# A minibinder against bacterial 7,8-dihydroneopterin aldolase

The binder covers a surface of 7,8-dihydroneopterin aldolase made of a short helix, nearby strand residues and a loop that mixes hydrophobic and acidic side chains. Two helices of the 87-residue binder supply most of the contacts.

Target sequence: MSEKILLSGVRFHGYHGLTRMEREVGGRYSIDLELTYDYSKAIASDRIADTLDYRKVHKIVQEIGREESFQLIEALAGRIVAAIFEQFPVEEIFIRVRKETPVLDGIVESVGVELRRRRQQSST

Starting binder sequence: GKKKKLRTLSVEVRAENKEYFAKMAEHMEKATKEDRKLLKKATKNLLRVSGYAKNVEDLEILNITIDGKKYRLTFKGDDIEFEELEN

Predicted structure:
Amino acid sequence: MSEKILLSGVRFHGYHGLTRMEREVGGRYSIDLELTYDYSKAIASDRIADTLDYRKVHKIVQEIGREESFQLIEALAGRIVAAIFEQFPVEEIFIRVRKETPVLDGIVESVGVELRRRRQQSST
Amino acid sequence: GKKKKLRTLSVEVRAENKEYFAKMAEHMEKATKEDRKLLKKATKNLLRVSGYAKNVEDLEILNITIDGKKYRLTFKGDDIEFEELEN
């Protein structure tokens, strides 16, 4: 399946990091998502009911990113992926998480992680 | 030519960055020396990423306005100071 829905540059202020300062002050985060989903029905019908409504995905990303707190951006990435799999019939998710306020020496525009996960099938 | 060093920057804080500076102000009351070192790094990165300035390495003074209130951040050594200015 090659069809993908893209959300690029989803930004929010979030409270994530190993330091108390990062979890209390927060910082800027950017999310890119690729959602593998067969929207062939919507191509023909031009109806929102026949596709994945990316507005709902955006809301989930914003809620998790703003209202939850993780020490590691890997954990934030995994949490978002798990939430999307639970609520939408996507086959595969690529996510990139960037922390745009890294606490590193020098000027570093961001640090980030990527992961790609396919939906796990249950044999039961 | 040579690039001019930016030592002082004055900005009206955009809506997307207000939470950062508000939370920093709250944190400064209990900020350790290590906290202030980390805040200096994070704040300079935020200014660049948010597009307020490209050349932030030599920045010494950041004057900000948030909803009509004025503040000054001073970057000195491994430290950052944050003060509210009188109207």
């Amino acid at each position: 399946m090659s069809e993908k829905i893209l959300l690029s540059g989803v930004r929010f202020h979030g409270y994530h990091g190993l330091t108390r300062m990062e979890r209390e002050v927060g910082g800027r985060y950017s999310i890119d998502l690729e959602l593998t989903y067969d929207y062939s029905k919507a191509i023909a019908s031009d109806r929102i009911a026949d596709t994945l409504d990316y507005r709902k995905v955006h809301k989930i990303v914003q809620e998790i990113g703003r209202e939850e707190s993780f020490q590691l951006i890997e954990a934030l990435a995994g949490r978002i992926v798990a939430a999307i799999f639970e609520q939408f019939p996507v086959e595969e998710i690529f996510i990139r998480v960037r922390k745009e306020t890294p606490v590193l020496d020098g000027i570093v525009e961001s640090v980030g992680v990527e992961l790609r996960r396919r939906r796990q099938q249950s044999s039961t | 030519g040579k690039k001019k060093k930016l030592r002082t920057l004055s900005v009206e804080v955009r809506a997307e960055n207000k939470e950062y500076f508000a939370k920093m102000a709250e944190h400064m009351e209990k900020a350790t020396k290590e906290d202030r070192k980390l805040l200096k790094k994070a704040t300079k990165n935020l200014l660049r990423v948010s597009g307020y300035a490209k050349n932030v390495e030599d920045l010494e003074i950041l004057n900000i306005t948030i909803d009509g209130k004025k503040y000054r951040l001073t970057f000195k050594g491994d430290d950052i100071e944050f003060e509210e200015l009188e109207n």

All structures and outcomes here are computed predictions, untested by experiment. Each design is compared with the reference, the best design so far. Replaced residues belong to the binder, and their contact partners to the target.

## Design 1: glutamate 19 to leucine, tyrosine 20 to histidine, aspartate 35 to glutamate

In the first helix, Glu19 rests against His13 and hydrogen-bonds to Tyr15, while Tyr20 contacts His13 and Val25. In the second, Asp35 forms a salt bridge with Arg20.

The design ranks far lower than the start. It cannot be placed reliably on the target, so no particular contact or replacement can be blamed.

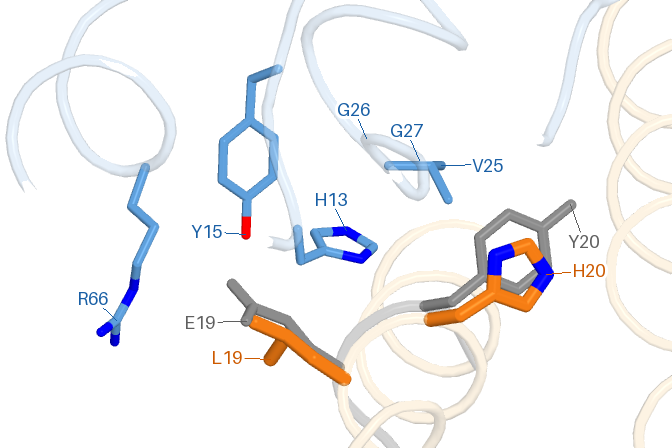
Glutamate 19 to leucine and tyrosine 20 to histidine, with old side chains gray, new ones orange, and target residues including His13, Tyr15 and Val25 blue. Dashes in these pictures mark polar contacts in a single prediction; the discussion ignores those that don't recur across predictions.

## Design 2: alanine 42 to serine, lysine 44 to arginine, arginine 48 to tyrosine

Along the second helix, Ala42 grazes Thr101, Pro102 and Val103, and Lys44 grazes Ile107. Arg48 lies against Ile107 and pairs with Glu109.

The combination is predicted to improve binding and becomes the reference. Tyr48 rests on Ile107 and Glu109, while Ser42 and Arg44 make only slight contact. The broad ring may suit this loop better than the salt bridge does, though its effect is not isolated.

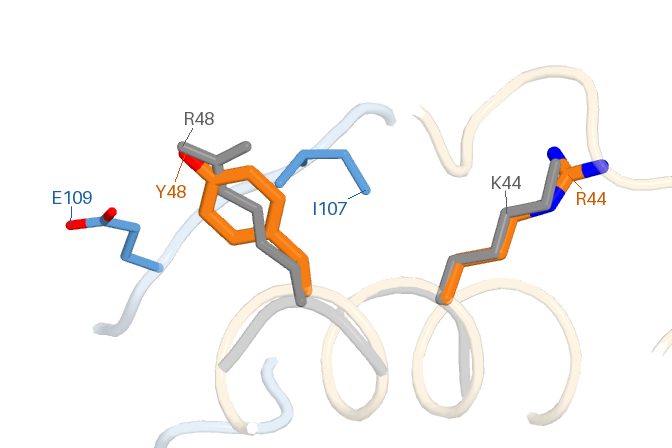
Arginine 48 to tyrosine and lysine 44 to arginine, with target Ile107 and Glu109.

## Design 3: asparagine 17 to arginine, lysine 23 to methionine

In the first helix, Asn17 brushes Arg28, and Lys23 lies against Tyr15 and Val25.

This pair scores far below the reference. Met23 keeps the lysine's partners, and Arg17 brings a positive charge near Arg28. Repulsion is a plausible cause, as is losing the lysine's charge.

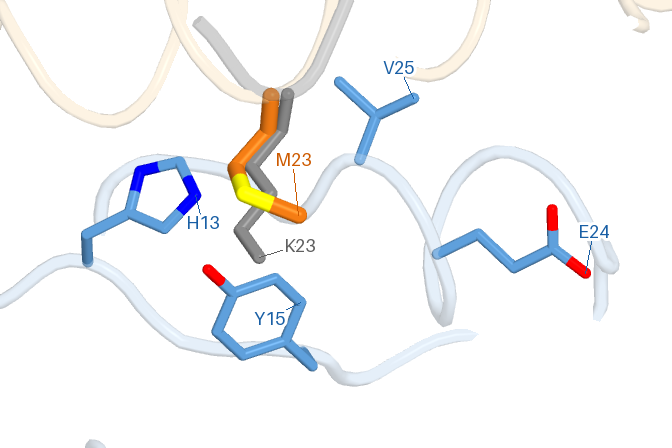
Lysine 23 to methionine, beside target Tyr15 and Val25.

## Design 4: lysine 23 to isoleucine, asparagine 45 to tyrosine

Lys23 contacts Tyr15 and Val25. Asn45, in the second helix, touches Pro102 and hydrogen-bonds to the Val108 backbone.

The replacements are predicted to impair binding greatly. Tyr45 keeps that bond and covers more of the loop, but Ile23 trades Tyr15 for His13, and binder Glu19 loses its bond to Tyr15. A disturbed first helix may outweigh the added loop contact.

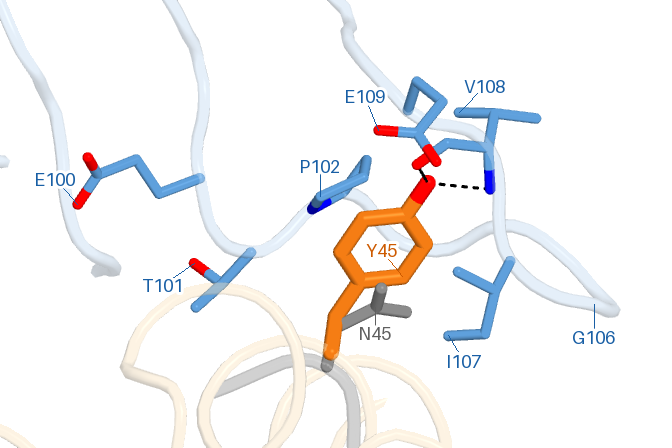
Asparagine 45 to tyrosine, with target Thr101, Pro102, Ile107 and Val108.

## Design 5: lysine 23 to leucine, leucine 39 to tyrosine

Lys23 sits against Tyr15 and Val25, and Leu39, in the second helix, against Met21 and Val25.

The result ranks far lower. Both new residues keep those partners and Leu23 adds His13, but binder His27 loses its Met21 contact and its hydrogen bond to Glu24. The larger tyrosine may crowd it aside.

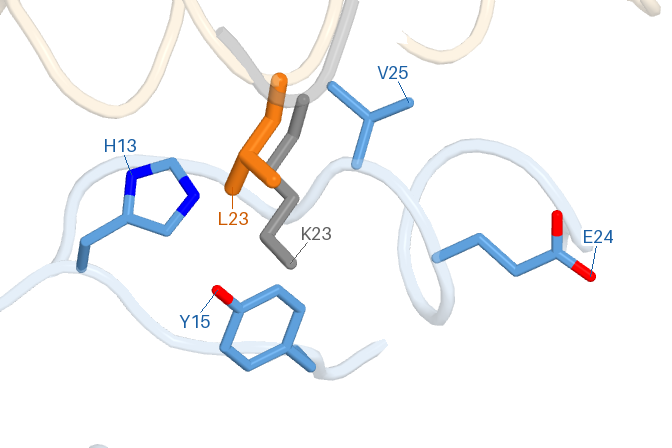
Lysine 23 to leucine, near target His13, Tyr15 and Val25.

## Design 6: asparagine 45 to valine, valine 49 to lysine, valine 56 to tyrosine

Asn45 bonds to the Val108 backbone. Val49, a turn further along, contacts Glu100 and Glu109, and Val56, in a binder loop, touches Ile107.

This design scores below the reference. Lys49 gains a salt bridge to Glu100 and Tyr56 stays on Ile107, but Val45 only skims the loop. The new charge pair apparently fails to offset the lost asparagine bond.

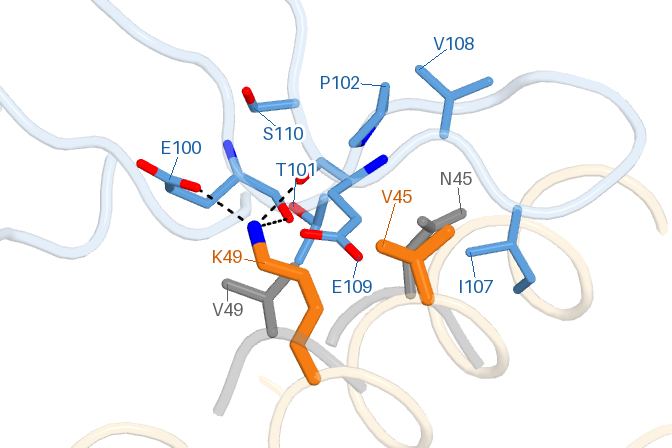
Asparagine 45 to valine and valine 49 to lysine, with target Glu100, Val108 and Glu109.

## Design 7: lysine 41 to arginine, serine 42 to leucine

Lys41, in the second helix, touches Val103 and pairs with Asp105. Ser42 lightly contacts Met21 and Thr101 through Val103.

Together the replacements are predicted to impair binding. Arg41 keeps the salt bridge but leaves Val103, Leu42 meets Thr101 and Val103, and binder His27 loses Val25. Extra bulk at position 42 may shift its neighbours.

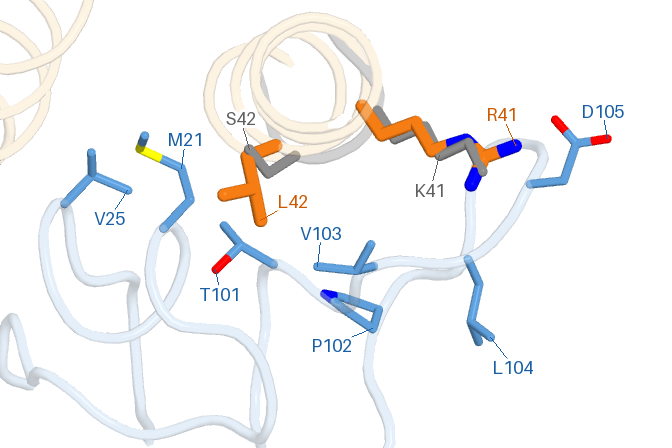
Lysine 41 to arginine and serine 42 to leucine, with target Thr101, Val103 and Asp105.

## Design 8: lysine 23 to arginine, asparagine 45 to leucine, tyrosine 48 to histidine

Lys23 touches Tyr15 and Val25, Asn45 bonds to the Val108 backbone, and Tyr48 covers Ile107 and Glu109.

The design ranks lower. Arg23 retains its partners, and His48 touches Ile107 and hydrogen-bonds to Glu109. Leu45 rests on the loop without the backbone bond, and binder Val56 loses Ile107; either loss could contribute.

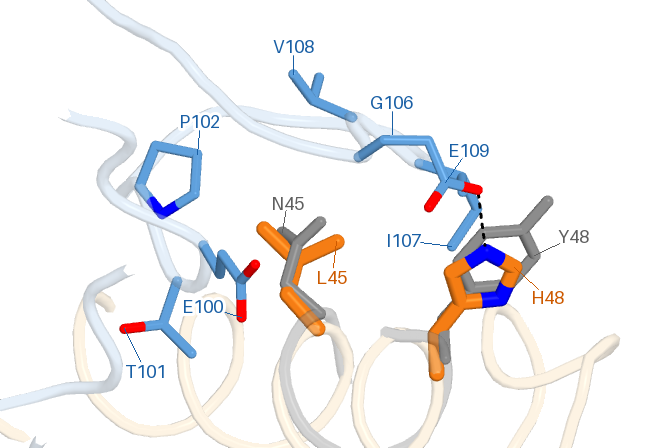
Asparagine 45 to leucine and tyrosine 48 to histidine, with target Pro102, Ile107 and Glu109.

## Design 9: lysine 23 to alanine, leucine 39 to tyrosine

Lys23 and Leu39 share Val25 and reach Tyr15 and Met21, respectively.

The pair scores far below the reference. Ala23 no longer reaches Tyr15. Tyr39 keeps the leucine's partners, but binder His27 again loses Met21, which supports crowding by the tyrosine.

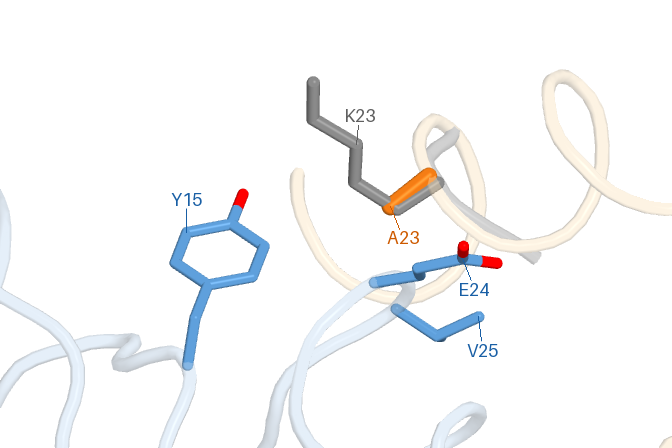
Lysine 23 to alanine, with target Tyr15, Glu24 and Val25.

## Design 10: glutamate 16 to phenylalanine, leucine 38 to aspartate, asparagine 45 to threonine

Glu16, in the first helix, grazes Arg28. In the second, Leu38 contacts Thr19, Met21 and Val103, and Asn45 bonds to the Val108 backbone.

These replacements are predicted to impair binding. Phe16 finds Arg11, Asp38 keeps the leucine's neighbours, and Thr45 only brushes the loop. Likely costs are the missing bond and a charge in largely nonpolar surroundings.

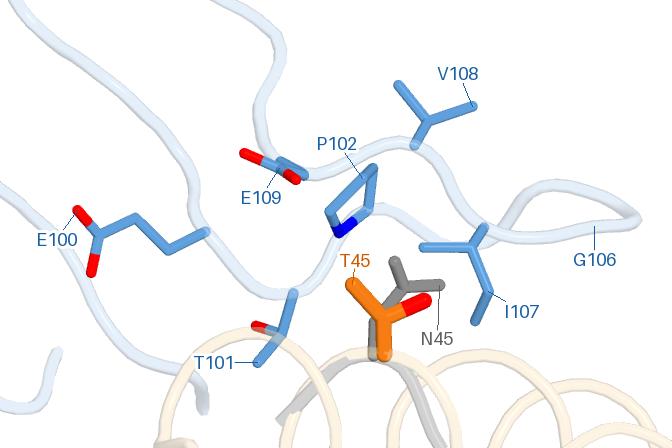
Asparagine 45 to threonine, beside target Thr101, Pro102 and Val108.

## Design 11: leucine 39 to tyrosine, serine 42 to alanine, tyrosine 48 to arginine

Leu39 contacts Met21 and Val25, Ser42 skims Met21 and the loop, and Tyr48 covers Ile107 and Glu109.

This combination ranks far lower. Ala42 sits much as serine does, and Arg48 restores the Glu109 salt bridge. Binder His27 loses Met21 once more, implicating Tyr39, although the reversions may also matter.

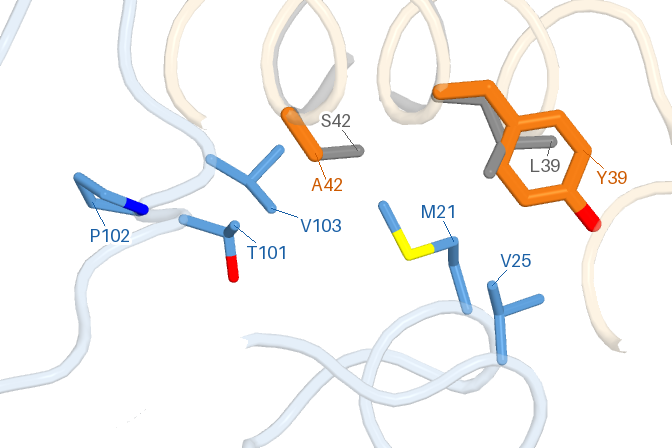
Leucine 39 to tyrosine and serine 42 to alanine, with target Met21, Val25 and Val103.

## Design 12: lysine 23 to leucine, aspartate 35 to glutamate, serine 42 to arginine

Lys23 meets Tyr15 and Val25, Asp35 pairs with Arg20, and Ser42 sits loosely by Met21 and the loop.

The design scores far below the reference. Leu23 keeps its partners, and Arg42 hydrogen-bonds to Gly26 and Thr101. However, Glu35 loses the salt bridge, and binder Tyr20, Leu38 and Lys41 all give up packing. The long arginine may wedge the surfaces apart.

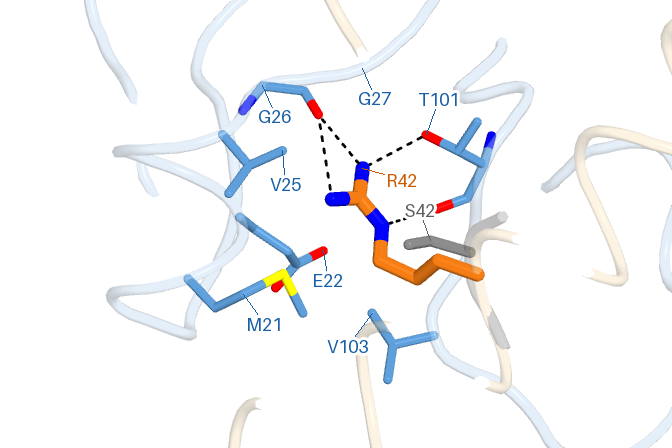
Serine 42 to arginine, among target Met21, Gly26, Thr101 and Val103.

## Design 13: tyrosine 20 to phenylalanine, histidine 27 to phenylalanine

Tyr20 touches His13 and Val25. His27, also in the first helix, contacts Met21, Glu24 and Val25 and hydrogen-bonds to Glu24.

The pair ranks higher and is carried forward as the reference. Phe20 keeps the same partners. Phe27 gives up the hydrogen bond but extends its packing to Arg20, to which binder Lys30 gains a backbone hydrogen bond. A larger, nonpolar ring probably suits this face of the target helix.

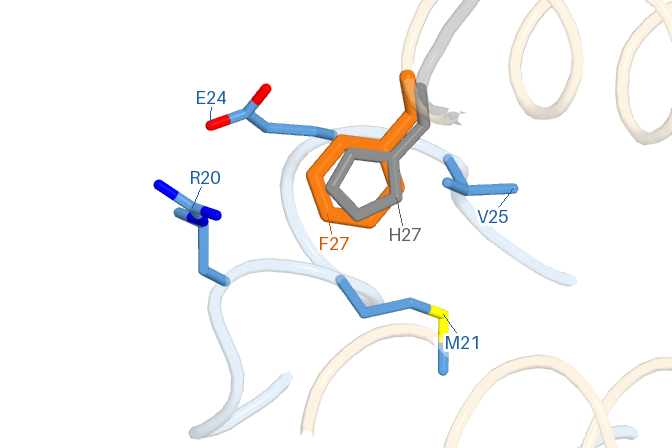
Histidine 27 to phenylalanine, with target Arg20, Met21, Glu24 and Val25.

## Design 14: asparagine 17 to aspartate, methionine 24 to leucine, tyrosine 48 to arginine

In the first helix, Asn17 grazes Arg28 and Met24 grazes Val25. Tyr48 rests on Ile107 and Glu109.

The changes are predicted to impair binding. Asp17 and Leu24 remain marginal, Arg48 pairs with Glu109, and binder Asn45 shifts a hydrogen bond from the backbone of Glu100 to that of Pro102. Losing the ring is one possible cause.

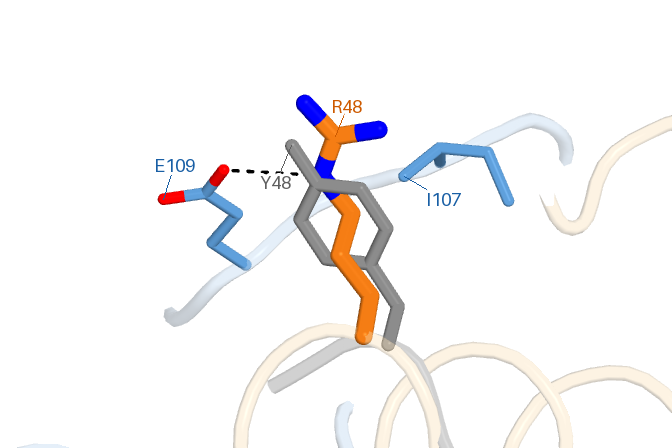
Tyrosine 48 to arginine, beside target Ile107 and Glu109.

## Design 15: aspartate 35 to glutamate, lysine 41 to isoleucine, tyrosine 48 to arginine

Asp35 and Lys41 form salt bridges with Arg20 and Asp105, respectively, while Tyr48 contacts Ile107 and Glu109.

This design ranks about level with the reference, which stays. Glu35 keeps its bridge, Ile41 lies against Val103, Leu104 and Asp105, and Arg48 has no lasting contact. The isoleucine's packing may balance losses further along the loop.

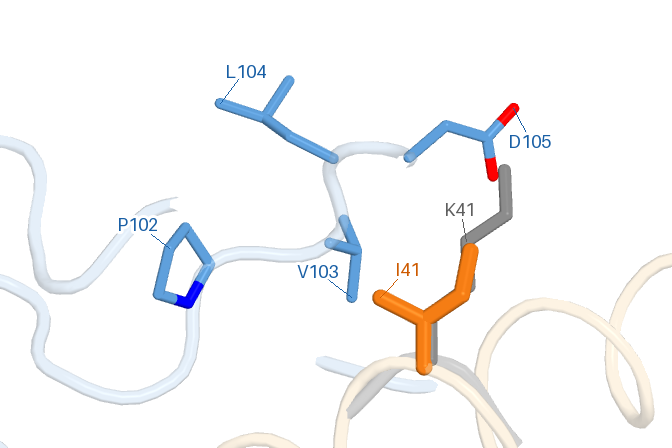
Lysine 41 to isoleucine, with target Val103, Leu104 and Asp105.

## Design 16: phenylalanine 20 to tyrosine, glutamate 57 to glycine

Phe20 contacts His13 and Val25. Glu57, in a binder loop, touches Ile107 and bonds to its backbone.

Predicted binding is essentially unchanged, and the reference is kept. Tyr20 has the same partners, while Gly57 has no steady one. This suggests that Glu57 is dispensable and that design 13 owes more to Phe27 than to Phe20.

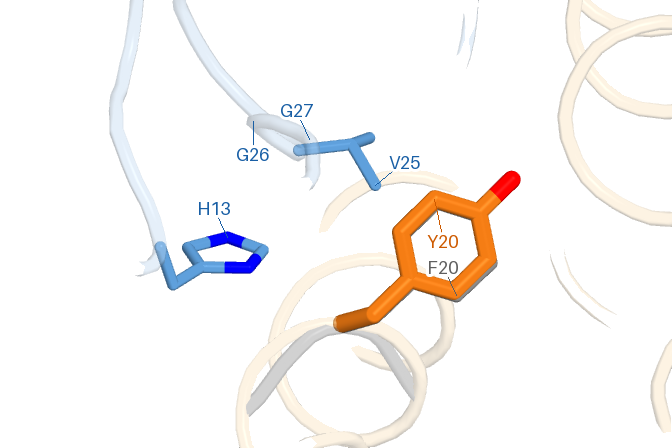
Phenylalanine 20 to tyrosine, near target His13 and Val25.

## Design 17: valine 49 to phenylalanine, valine 56 to alanine, glutamate 57 to alanine

Val49 sits against Glu100 and Glu109, while Val56 and Glu57 contact Ile107.

The design scores below the reference. Phe49 adds Arg11, Ala56 only brushes Ile107, and Ala57 touches it without the hydrogen bond. Binder Asn45 and Ser50 lose bonds to Glu100 and Arg28, respectively. The ring may disturb these, and thinner cover of Ile107 may add to the cost.

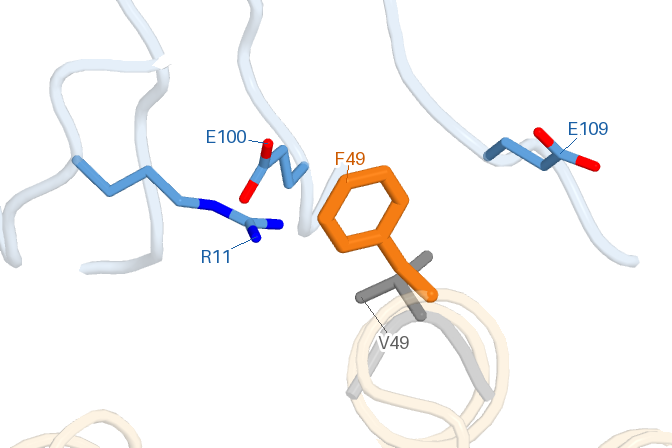
Valine 49 to phenylalanine, with target Arg11, Glu100 and Glu109.

## The final design and what the target wants

Design 13 is the best overall and ranks far higher than the start. It carries Phe20, Phe27, Ser42, Arg44 and Tyr48, and its interface is predicted with confidence.

Final binder sequence: GKKKKLRTLSVEVRAENKEFFAKMAEFMEKATKEDRKLLKKSTRNLLYVSGYAKNVEDLEILNITIDGKKYRLTFKGDDIEFEELEN

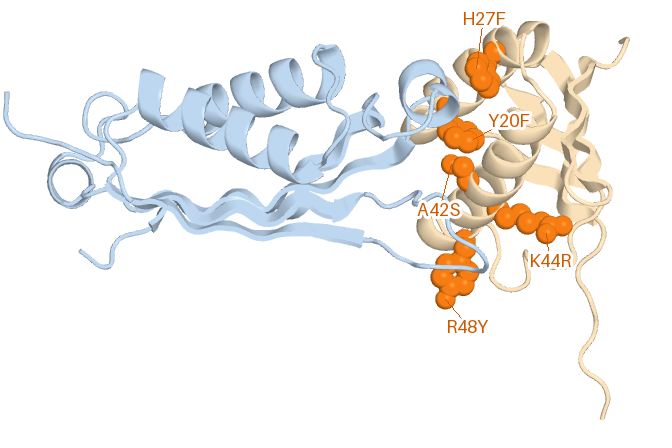
The final complex, with the target pale blue, the binder pale orange and side chains that differ from the start as orange spheres.

Because the replacements come in groups, preferences at single positions are inferences. Against the target helix, the predictions favor phenylalanine at binder position 27 and leucine at 39, covering target Met21 and Val25. Position 20 accepts phenylalanine or tyrosine. Binder Glu19 and Lys23 are best kept beside target Tyr15, and an acidic residue at 35 opposite target Arg20. Every design replacing Lys23 ranks far lower, which its contacts do not fully explain.

Along the target loop, the predictions favor binder Leu38, a small residue at 42, Asn45 for bonds to the backbone, and compact valines at 49 and 56. Tyrosine at 48 appears to suit target Ile107, although arginine is tolerated alongside binder Glu35 and Ile41.

The predictions argue against tyrosine at binder position 39, bulk at 42, loss of the asparagine at 45, and a positive charge beside target Arg28. Added contacts often accompany a lower rank when established ones are lost.